Designing a minibinder for a DUF1330 protein

The starting design is a helical minibinder of 82 residues that lays its first and third helices against a DUF1330 domain-containing protein from Lichenicoccus roseus. All structures here are models, so every effect on binding is a prediction, not a measurement.

Target sequence: MMSAYLIFEFGVTDWEAYRSYSAQAGPLLVRAGAEIVAMSDNATVFEGSKPGVSAIVRFDSMEQASAFYHGDEYAPLRKLRLDATADHSCIAIPGFVMPAPP

Starting binder: SLEALLEMIRFVMRELVKLSESGNLDLALEILIKFLKEVKKEEGTEDYQKVKFQIRFLKDMFYYLLKEKGNEELMEKLKKYM

Here is the predicted structure of the unmutated complex.
């Protein structure tokens, strides 16, 4: 209820196009009230194999995350990202807060 | 520390967007350049290597914001740090 996380994972096939996407998506995310809580092109792999870029973005709710992803402002950027990447996934999960230590 | 660098990157990102929207592009560039100079002191460290991607993202993002506003003078200034 309190938060939601978009989790992106993909390999970059066109770095120039990806950088253009990333540069434009950043301000859009800030304007949406979202926070990039993690992003990396060099994740440490403990198991399996992974694409080159991972990102985790926090929203205040699942509704806000869904509205961003499906919104008209993100749509052209979504296309640019998908065209510049491969093996991509983007999922949304609700936030979970661990209890404070005793 | 890596955590401190990442928190500073997040802070700078938010300020760049906020200041750009309020028309304070000169101040936004000053903040970015000051940050880039501070992190340059970390160049060569393992922590810096882990955040190079995020630092490049900040530079690319603000360059886009300057281009969106048509501010070629500040774009040229930023290019010196790209």
């Amino acid at each position: 209820m309190m938060s939601a996380y978009l989790i992106f994972e993909f390999g970059v096939t066109d770095w120039e196009a990806y950088r253009s996407y990333s540069a434009q998506a950043g301000p859009l995310l800030v304007r949406a009230g979202a926070e990039i809580v993690a992003m990396s092109d060099n994740a440490t792999v403990f198991e399996g194999s992974k694409p080159g870029v991972s990102a985790i973005v926090r929203f205040d709710s699942m509704e806000q995350a869904s509205a961003f992803y499906h919104g008209d402002e993100y749509a052209p950027l979504r296309k640019l990202r998908l065209d510049a990447t491969a093996d991509h996934s983007c999922i949304a999960i609700p936030g979970f807060v661990m209890p404070a230590p005793p | 520390s890596l955590e401190a660098l990442l928190e500073m990157i997040r802070f700078v990102m938010r300020e760049l967007v906020k200041l750009s929207e309020s028309g304070n592009l000169d101040l936004a560039l000053e903040i970015l350049i000051k940050f880039l100079k501070e992190v340059k002191k970390e160049e060569g460290t393992e922590d810096y290597q882990k955040v190079k991607f995020q630092i490049r993202f900040l530079k690319d993002m603000f360059y886009y914001l300057l281009k969106e506003k048509g501010n070629e003078e500040l774009m040229e200034k930023l290019k010196k740090y790209m």

From helix 1, the binder's Met13 and Val17 cover a patch around the target's Pro27 and Val30. From helix 3, its Phe53 and Phe57 sit between a target helix and the strand carrying Met39. The binder's Arg10 forms a salt bridge with the target's Glu35, its Asp60 with Arg19, and its Glu21 and Glu68 with Arg31. Each variant makes its swaps in the running best, initially this design, and is compared with it.

What happens when the binder takes E21A, F53L and D60R? The variant ranks far lower. It has no reliable pose, so only the old contacts offer clues. The swaps remove salt bridges to the target's Arg31 and Arg19, put a positive charge near the latter, and replace a ring nestled among the target's Trp15, Tyr18, Met39, Ser40, Asp41 and Val53. Any of these could be costly.

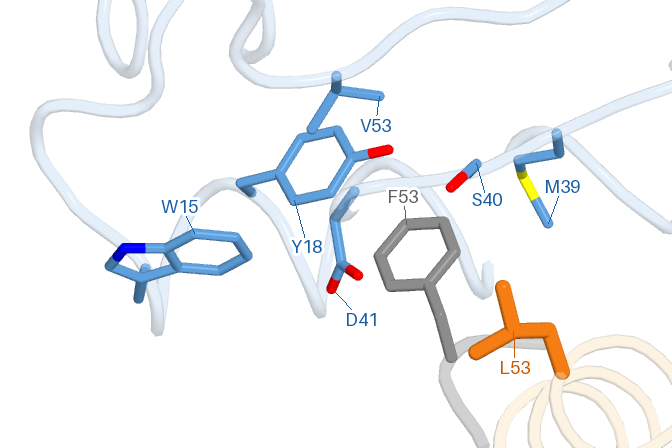
F53L beside the target's Trp15, Tyr18 and Met39, with the old side chain gray, the new one orange and target residues blue. Here and below, any dashes link polar atoms that lie close in one sampled model; a bond that most other predictions lack is treated as absent in the text.

How do F53H, R56F and D60G, all in helix 3, fare? They are predicted to be very harmful, and the binder's placement becomes uncertain. Histidine is more polar than the ring it replaces. The binder's Arg56 and Asp60 both met the target's Arg19, and glycine gives up that salt bridge while tending to loosen a helix.

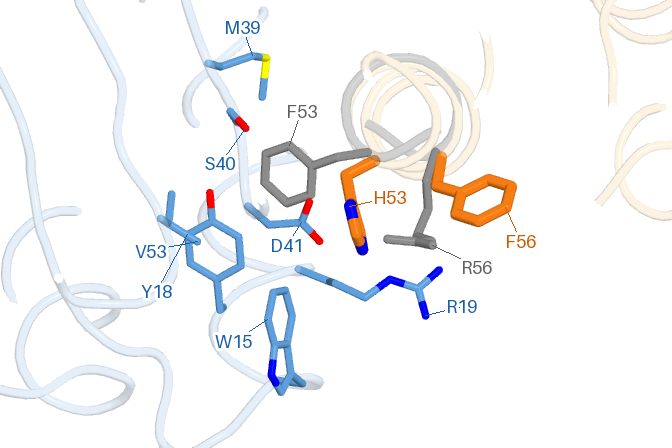
F53H and R56F near the target's Trp15, Tyr18 and Arg19, with the variant laid onto the earlier pose.

What about Q54M, D60S and E68P? This is a much poorer predicted binder. Its Met54 still lies against the target's Met39 but cannot make glutamine's hydrogen bond to the backbone there. Ser60 only grazes the target's Ala23, and Pro68, awkward in a helix, makes no lasting contact. A salt bridge to each of the target's Arg19 and Arg31 is gone.

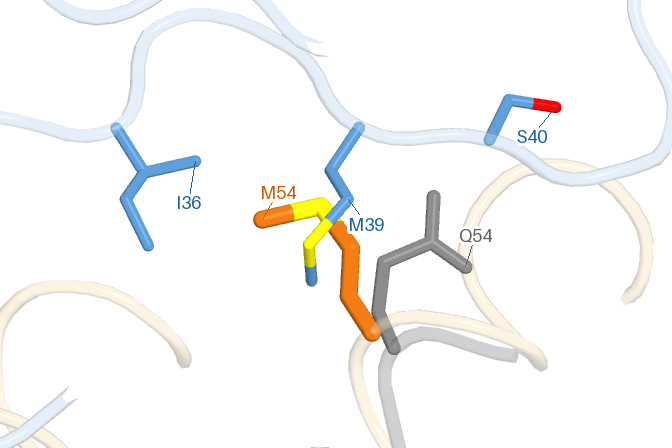
Q54M beside the target's Ile36, Met39 and Ser40.

What do M13F, R56Q and M61V do? Together they are predicted to be helpful, and the variant becomes the running best. Phe13 covers the target's Gly26, Val30 and Ile36 as methionine did, perhaps more snugly. Gln56 stays against the target's Arg19 without bringing a like charge. Val61 keeps the target's Ala23 and Pro27 but leaves Gly26. The contacts change little and single out no swap.

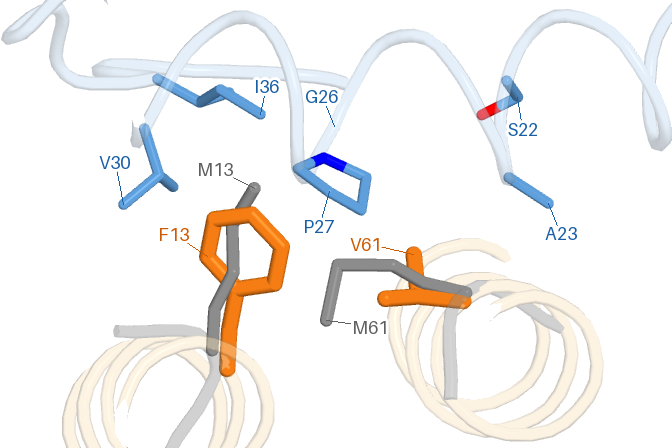
M13F and M61V around the target's Ala23, Gly26, Pro27, Val30 and Ile36.

Where do F13L, K40E and K80P leave the design? The set is predicted to be harmless, ranking about level, and is not carried forward. Leu13 reaches only the target's Val30, while binder positions 40 and 80, in helices 2 and 4, stay off the interface. The binder's Arg10 and Glu21 gain packing against the target's Glu35 and Arg31, and its Gln56 leaves Arg19. A smaller hydrophobic residue at 13 seems tolerable here.

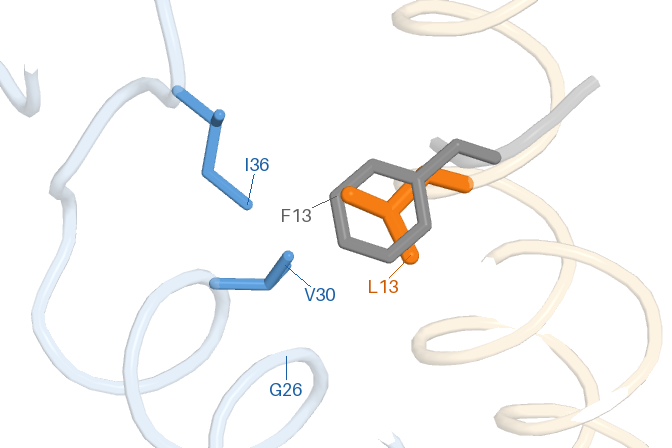
F13L beside the target's Gly26, Val30 and Ile36.

What follows from F13D, Q54E and E68F? The variant ranks far lower and finds no dependable pose. Aspartate would bring charge to the nonpolar patch at the target's Val30 and Ile36. Glutamate lacks the amide hydrogens with which the binder's Gln54 can bond to the backbone of the target's Met39, and phenylalanine cannot form a salt bridge with the target's Arg31.

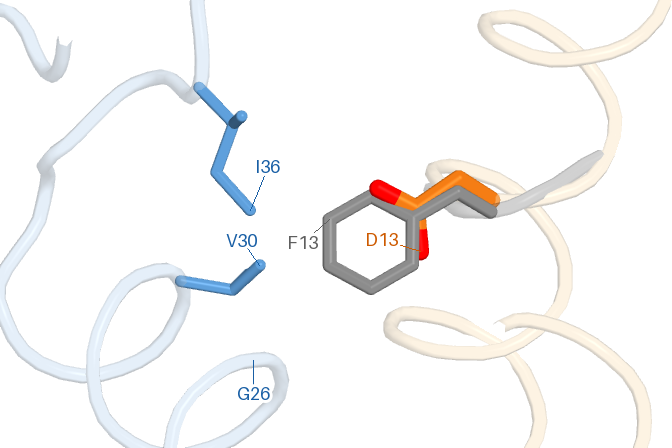
F13D near the target's Gly26, Val30 and Ile36, with the variant laid onto the earlier pose.

How does the binder respond to F13L, T45S and F53L? It becomes a poorer predicted binder. Leu13 again touches only the target's Val30, and the loop swap at 45 is off the interface. Leu53 keeps the target's Met39, Ser40 and Asp41 but loses Trp15, Tyr18 and Val53. Since F13L was tolerated earlier, the incompletely filled pocket is the likelier cause.

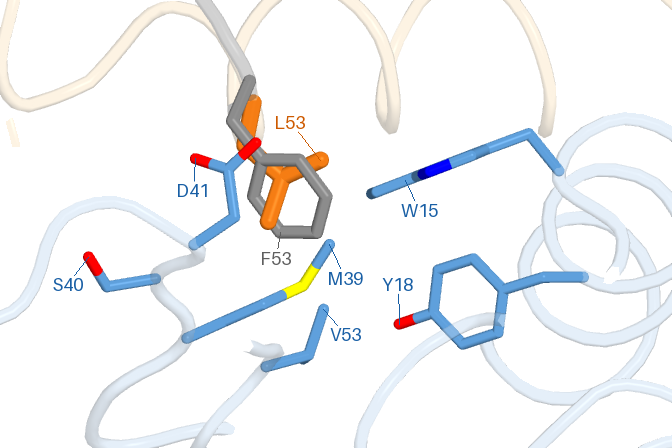
F53L among the target's Trp15, Tyr18, Met39 and Val53.

And if F13L comes with Q54H and V61F? The combination is predicted to be very harmful. His54 preserves the hydrogen bond to the target's Met39. Phe61 trades the target's Ala23 for Gly26 and Val30, while Leu13 loses steady contact and the binder's Phe57 leaves the target's Ser22. The new ring may be crowding its neighbors out of place.

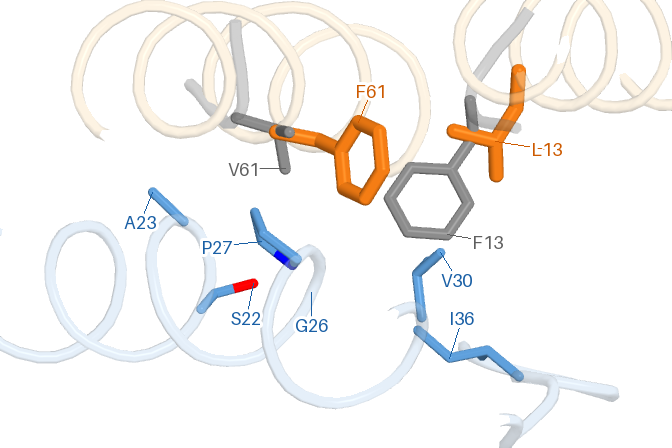
V61F and F13L around the target's Gly26, Pro27 and Val30.

What is the effect of E21L, K50E and F53V? The result ranks far lower, with no trustworthy pose. Leucine forfeits a salt bridge to the target's Arg31, and valine is probably too short for the pocket at the target's Trp15 and Tyr18. The binder's Lys50 had only brushed the target's Asn42, so its role is unclear.

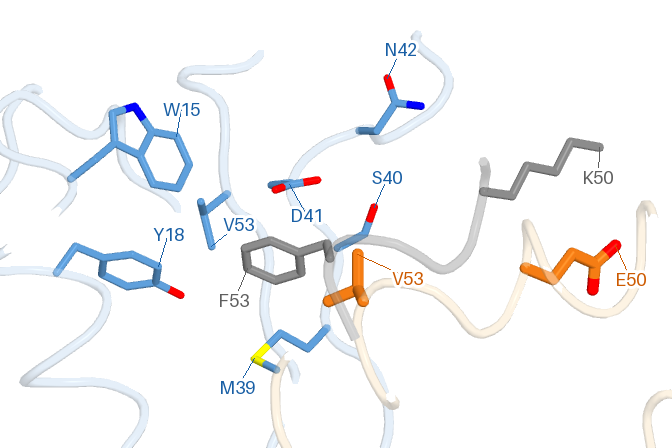
F53V and K50E near the target's Trp15, Tyr18, Asp41 and Asn42.

How do E21D, Q54S and L65M compare? They make a poorer predicted binder. Asp21 keeps the salt bridge to the target's Arg31, Met65 rests on the target's Pro27 as leucine did, and the binder's Tyr64 gains a hydrogen bond to the target's Gln24. The shorter Ser54 touches the target's Met39 without bonding to its backbone, a plausible source of the decline.

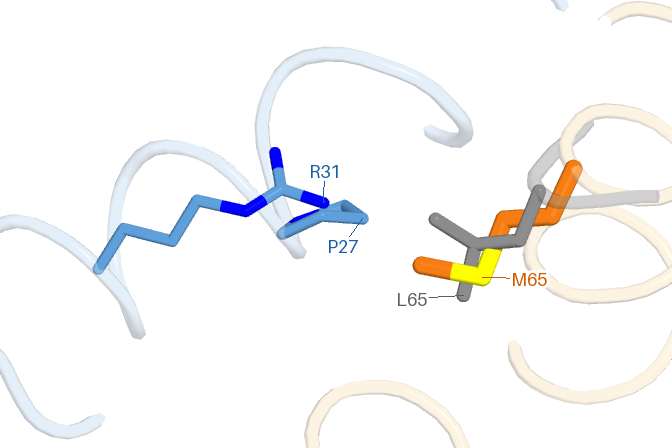
L65M beside the target's Pro27 and Arg31.

What comes of changing the aromatic residues of helix 3 through F53Y, F57L and Y64M? The swaps are predicted to be very harmful, leaving the pose unresolved. Tyrosine adds a hydroxyl in the pocket by the target's Trp15. The others remove rings that lay against the target's Ser22, Gly26, Ile36 and Met39, and against its Ala23 and Gln24, probably spoiling the fit.

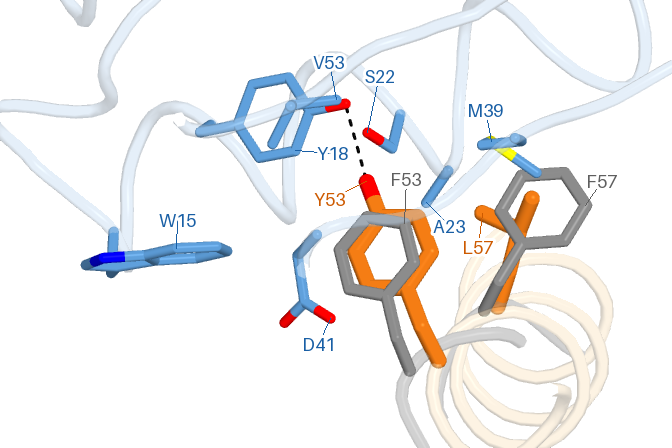
F53Y and F57L near the target's Trp15, Tyr18, Ser22 and Met39.

What if F53Y is joined by F13D and Y64Q? The variant ranks far lower, and its pose shifts. Tyr53 hydrogen-bonds to the target's Tyr18 but loses Trp15 and Val53 there. Asp13 has no stable contact, though Gln64 retains the target's Ala23 and Gln24. The binder's Val17 and Phe57 also lose packing, and its Gln54 loses the backbone bond. The new hydrogen bond apparently cannot make up for all this.

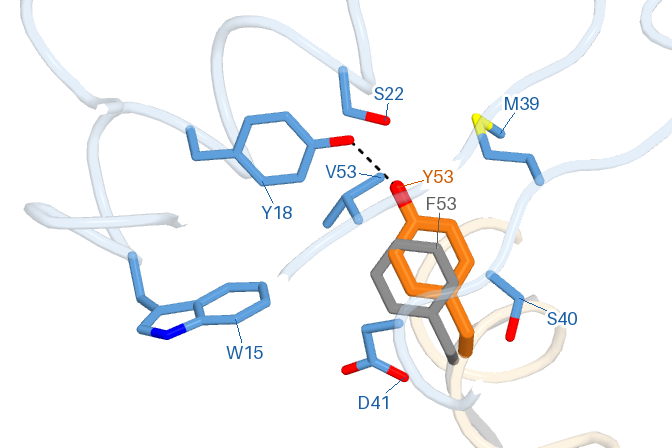
F53Y among the target's Trp15, Tyr18, Met39 and Val53.

How does a design with F13H, Q54E and F57T do? It is a much poorer predicted binder, with no clear placement. Two hydrophobic rings that met the target's Gly26 and Ile36 give way to more polar side chains, and glutamate again probably forfeits the bond to the target's Met39.

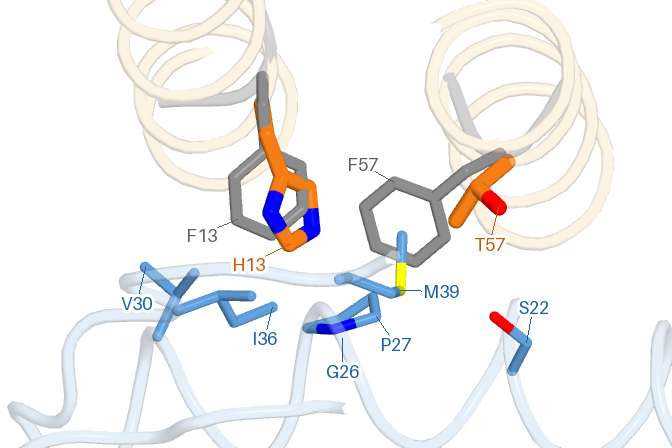
F13H and F57T around the target's Gly26, Val30, Ile36 and Met39.

What about Q56R, D60A and V61I? These are predicted to be very harmful, and no convincing pose emerges. Restoring Arg56 while removing Asp60 leaves a positive charge facing the target's Arg19 without the acid that paired with it. Isoleucine adds only a little bulk by the target's Ala23 and Pro27, so charge is the more plausible culprit.

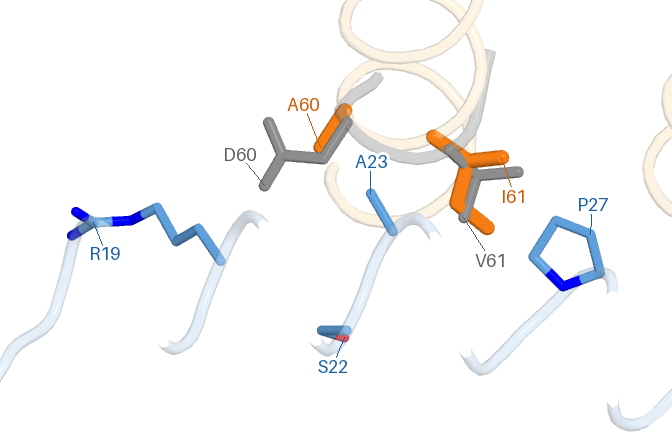
V61I and D60A near the target's Arg19, Ala23 and Pro27.

Where do E21K, Q56N and F57Y rank? Far below the running best. Lys21 gives up the salt bridge to the target's Arg31, which it would be expected to repel, and merely skims Val30. Asn56 falls away from the target's Arg19. Both Tyr57 and the binder's Phe13 lose the target's Gly26, and its Val61 loses Ala23, suggesting a loosened hydrophobic center.

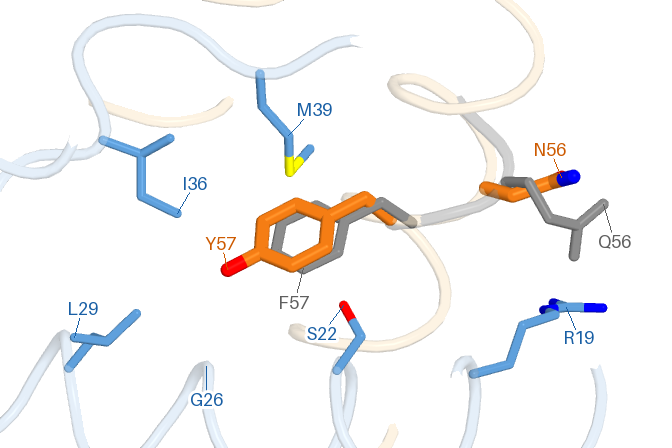
F57Y and Q56N near the target's Arg19, Ser22, Gly26 and Ile36.

What happens with R10K, E21D and S22A in helix 1? The variant is a better predicted binder and becomes the running best. Arg10, by now only brushing the target's Ile36 and Val37, gives way to a lysine that hydrogen-bonds to the backbone of Val37. Asp21 maintains the salt bridge to the target's Arg31, and the binder's Ala22, off the interface, may steady its helix. The new bond is an appealing explanation, but no variant isolates it.

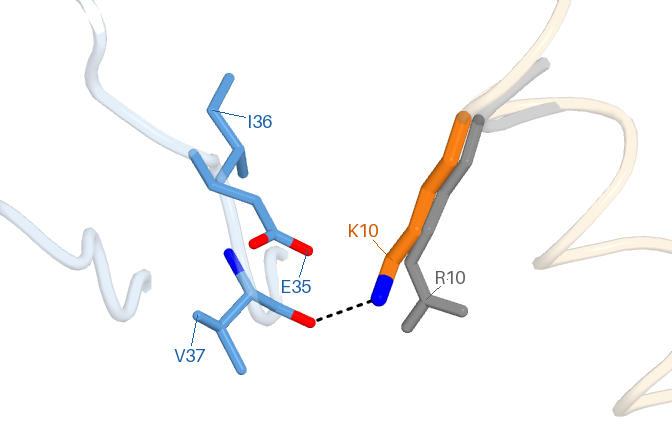
R10K beside the target's Glu35, Ile36 and Val37.

What do E15A, K18T and N24K change? They are predicted to be harmless, with the ranking about the same, and are not kept. These binder positions, in helix 1 and the following loop, make no sustained target contact before or after.

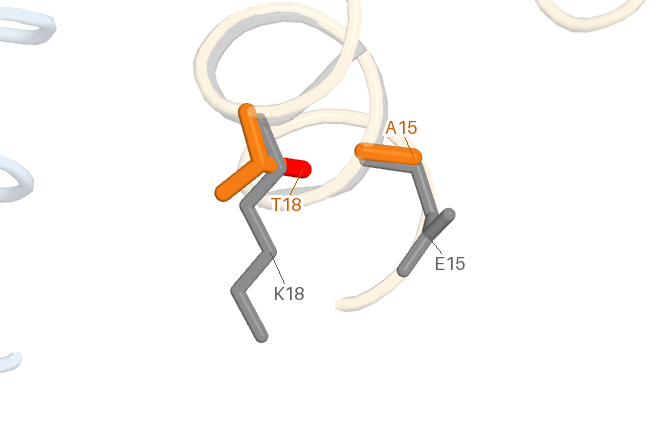
E15A and K18T, with no target residue close enough to be drawn.

The best design overall carries R10K, M13F, E21D, S22A, R56Q and M61V. It ranks far higher than the start, and its interface is predicted with confidence.

Final binder: SLEALLEMIKFVFRELVKLSDAGNLDLALEILIKFLKEVKKEEGTEDYQKVKFQIQFLKDVFYYLLKEKGNEELMEKLKKYM

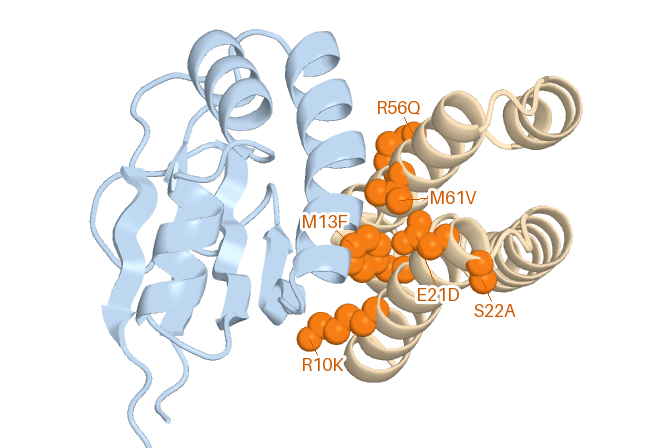
The final complex, with the target pale blue, the binder pale orange and side chains that differ from the start as orange spheres.

The predictions favor a hydrophobic center on the binder: phenylalanine at 53 for the pocket at the target's Trp15 and Tyr18, and at 57 against its Gly26, Ile36 and Met39. Binder position 13 suits a hydrophobic residue, with phenylalanine in the best design, while Val17, Val61 and Leu65 cover the target's Pro27 and Tyr64 rests on its Ala23 and Gln24. Around this center, the models favor binder acids at 21 and 68 for the target's Arg31, an acid at 60 and a neutral glutamine at 56 for its Arg19, and Lys10 and Gln54 bonding to the backbone of its Val37 and Met39.

Because swaps came in groups, individual preferences remain inferences. Still, the predictions argue against replacing the binder's Phe53 or Phe57, even with tyrosine, putting polar residues at 13 or a ring at 61, giving up Gln54, or removing the acids that face the target's arginines.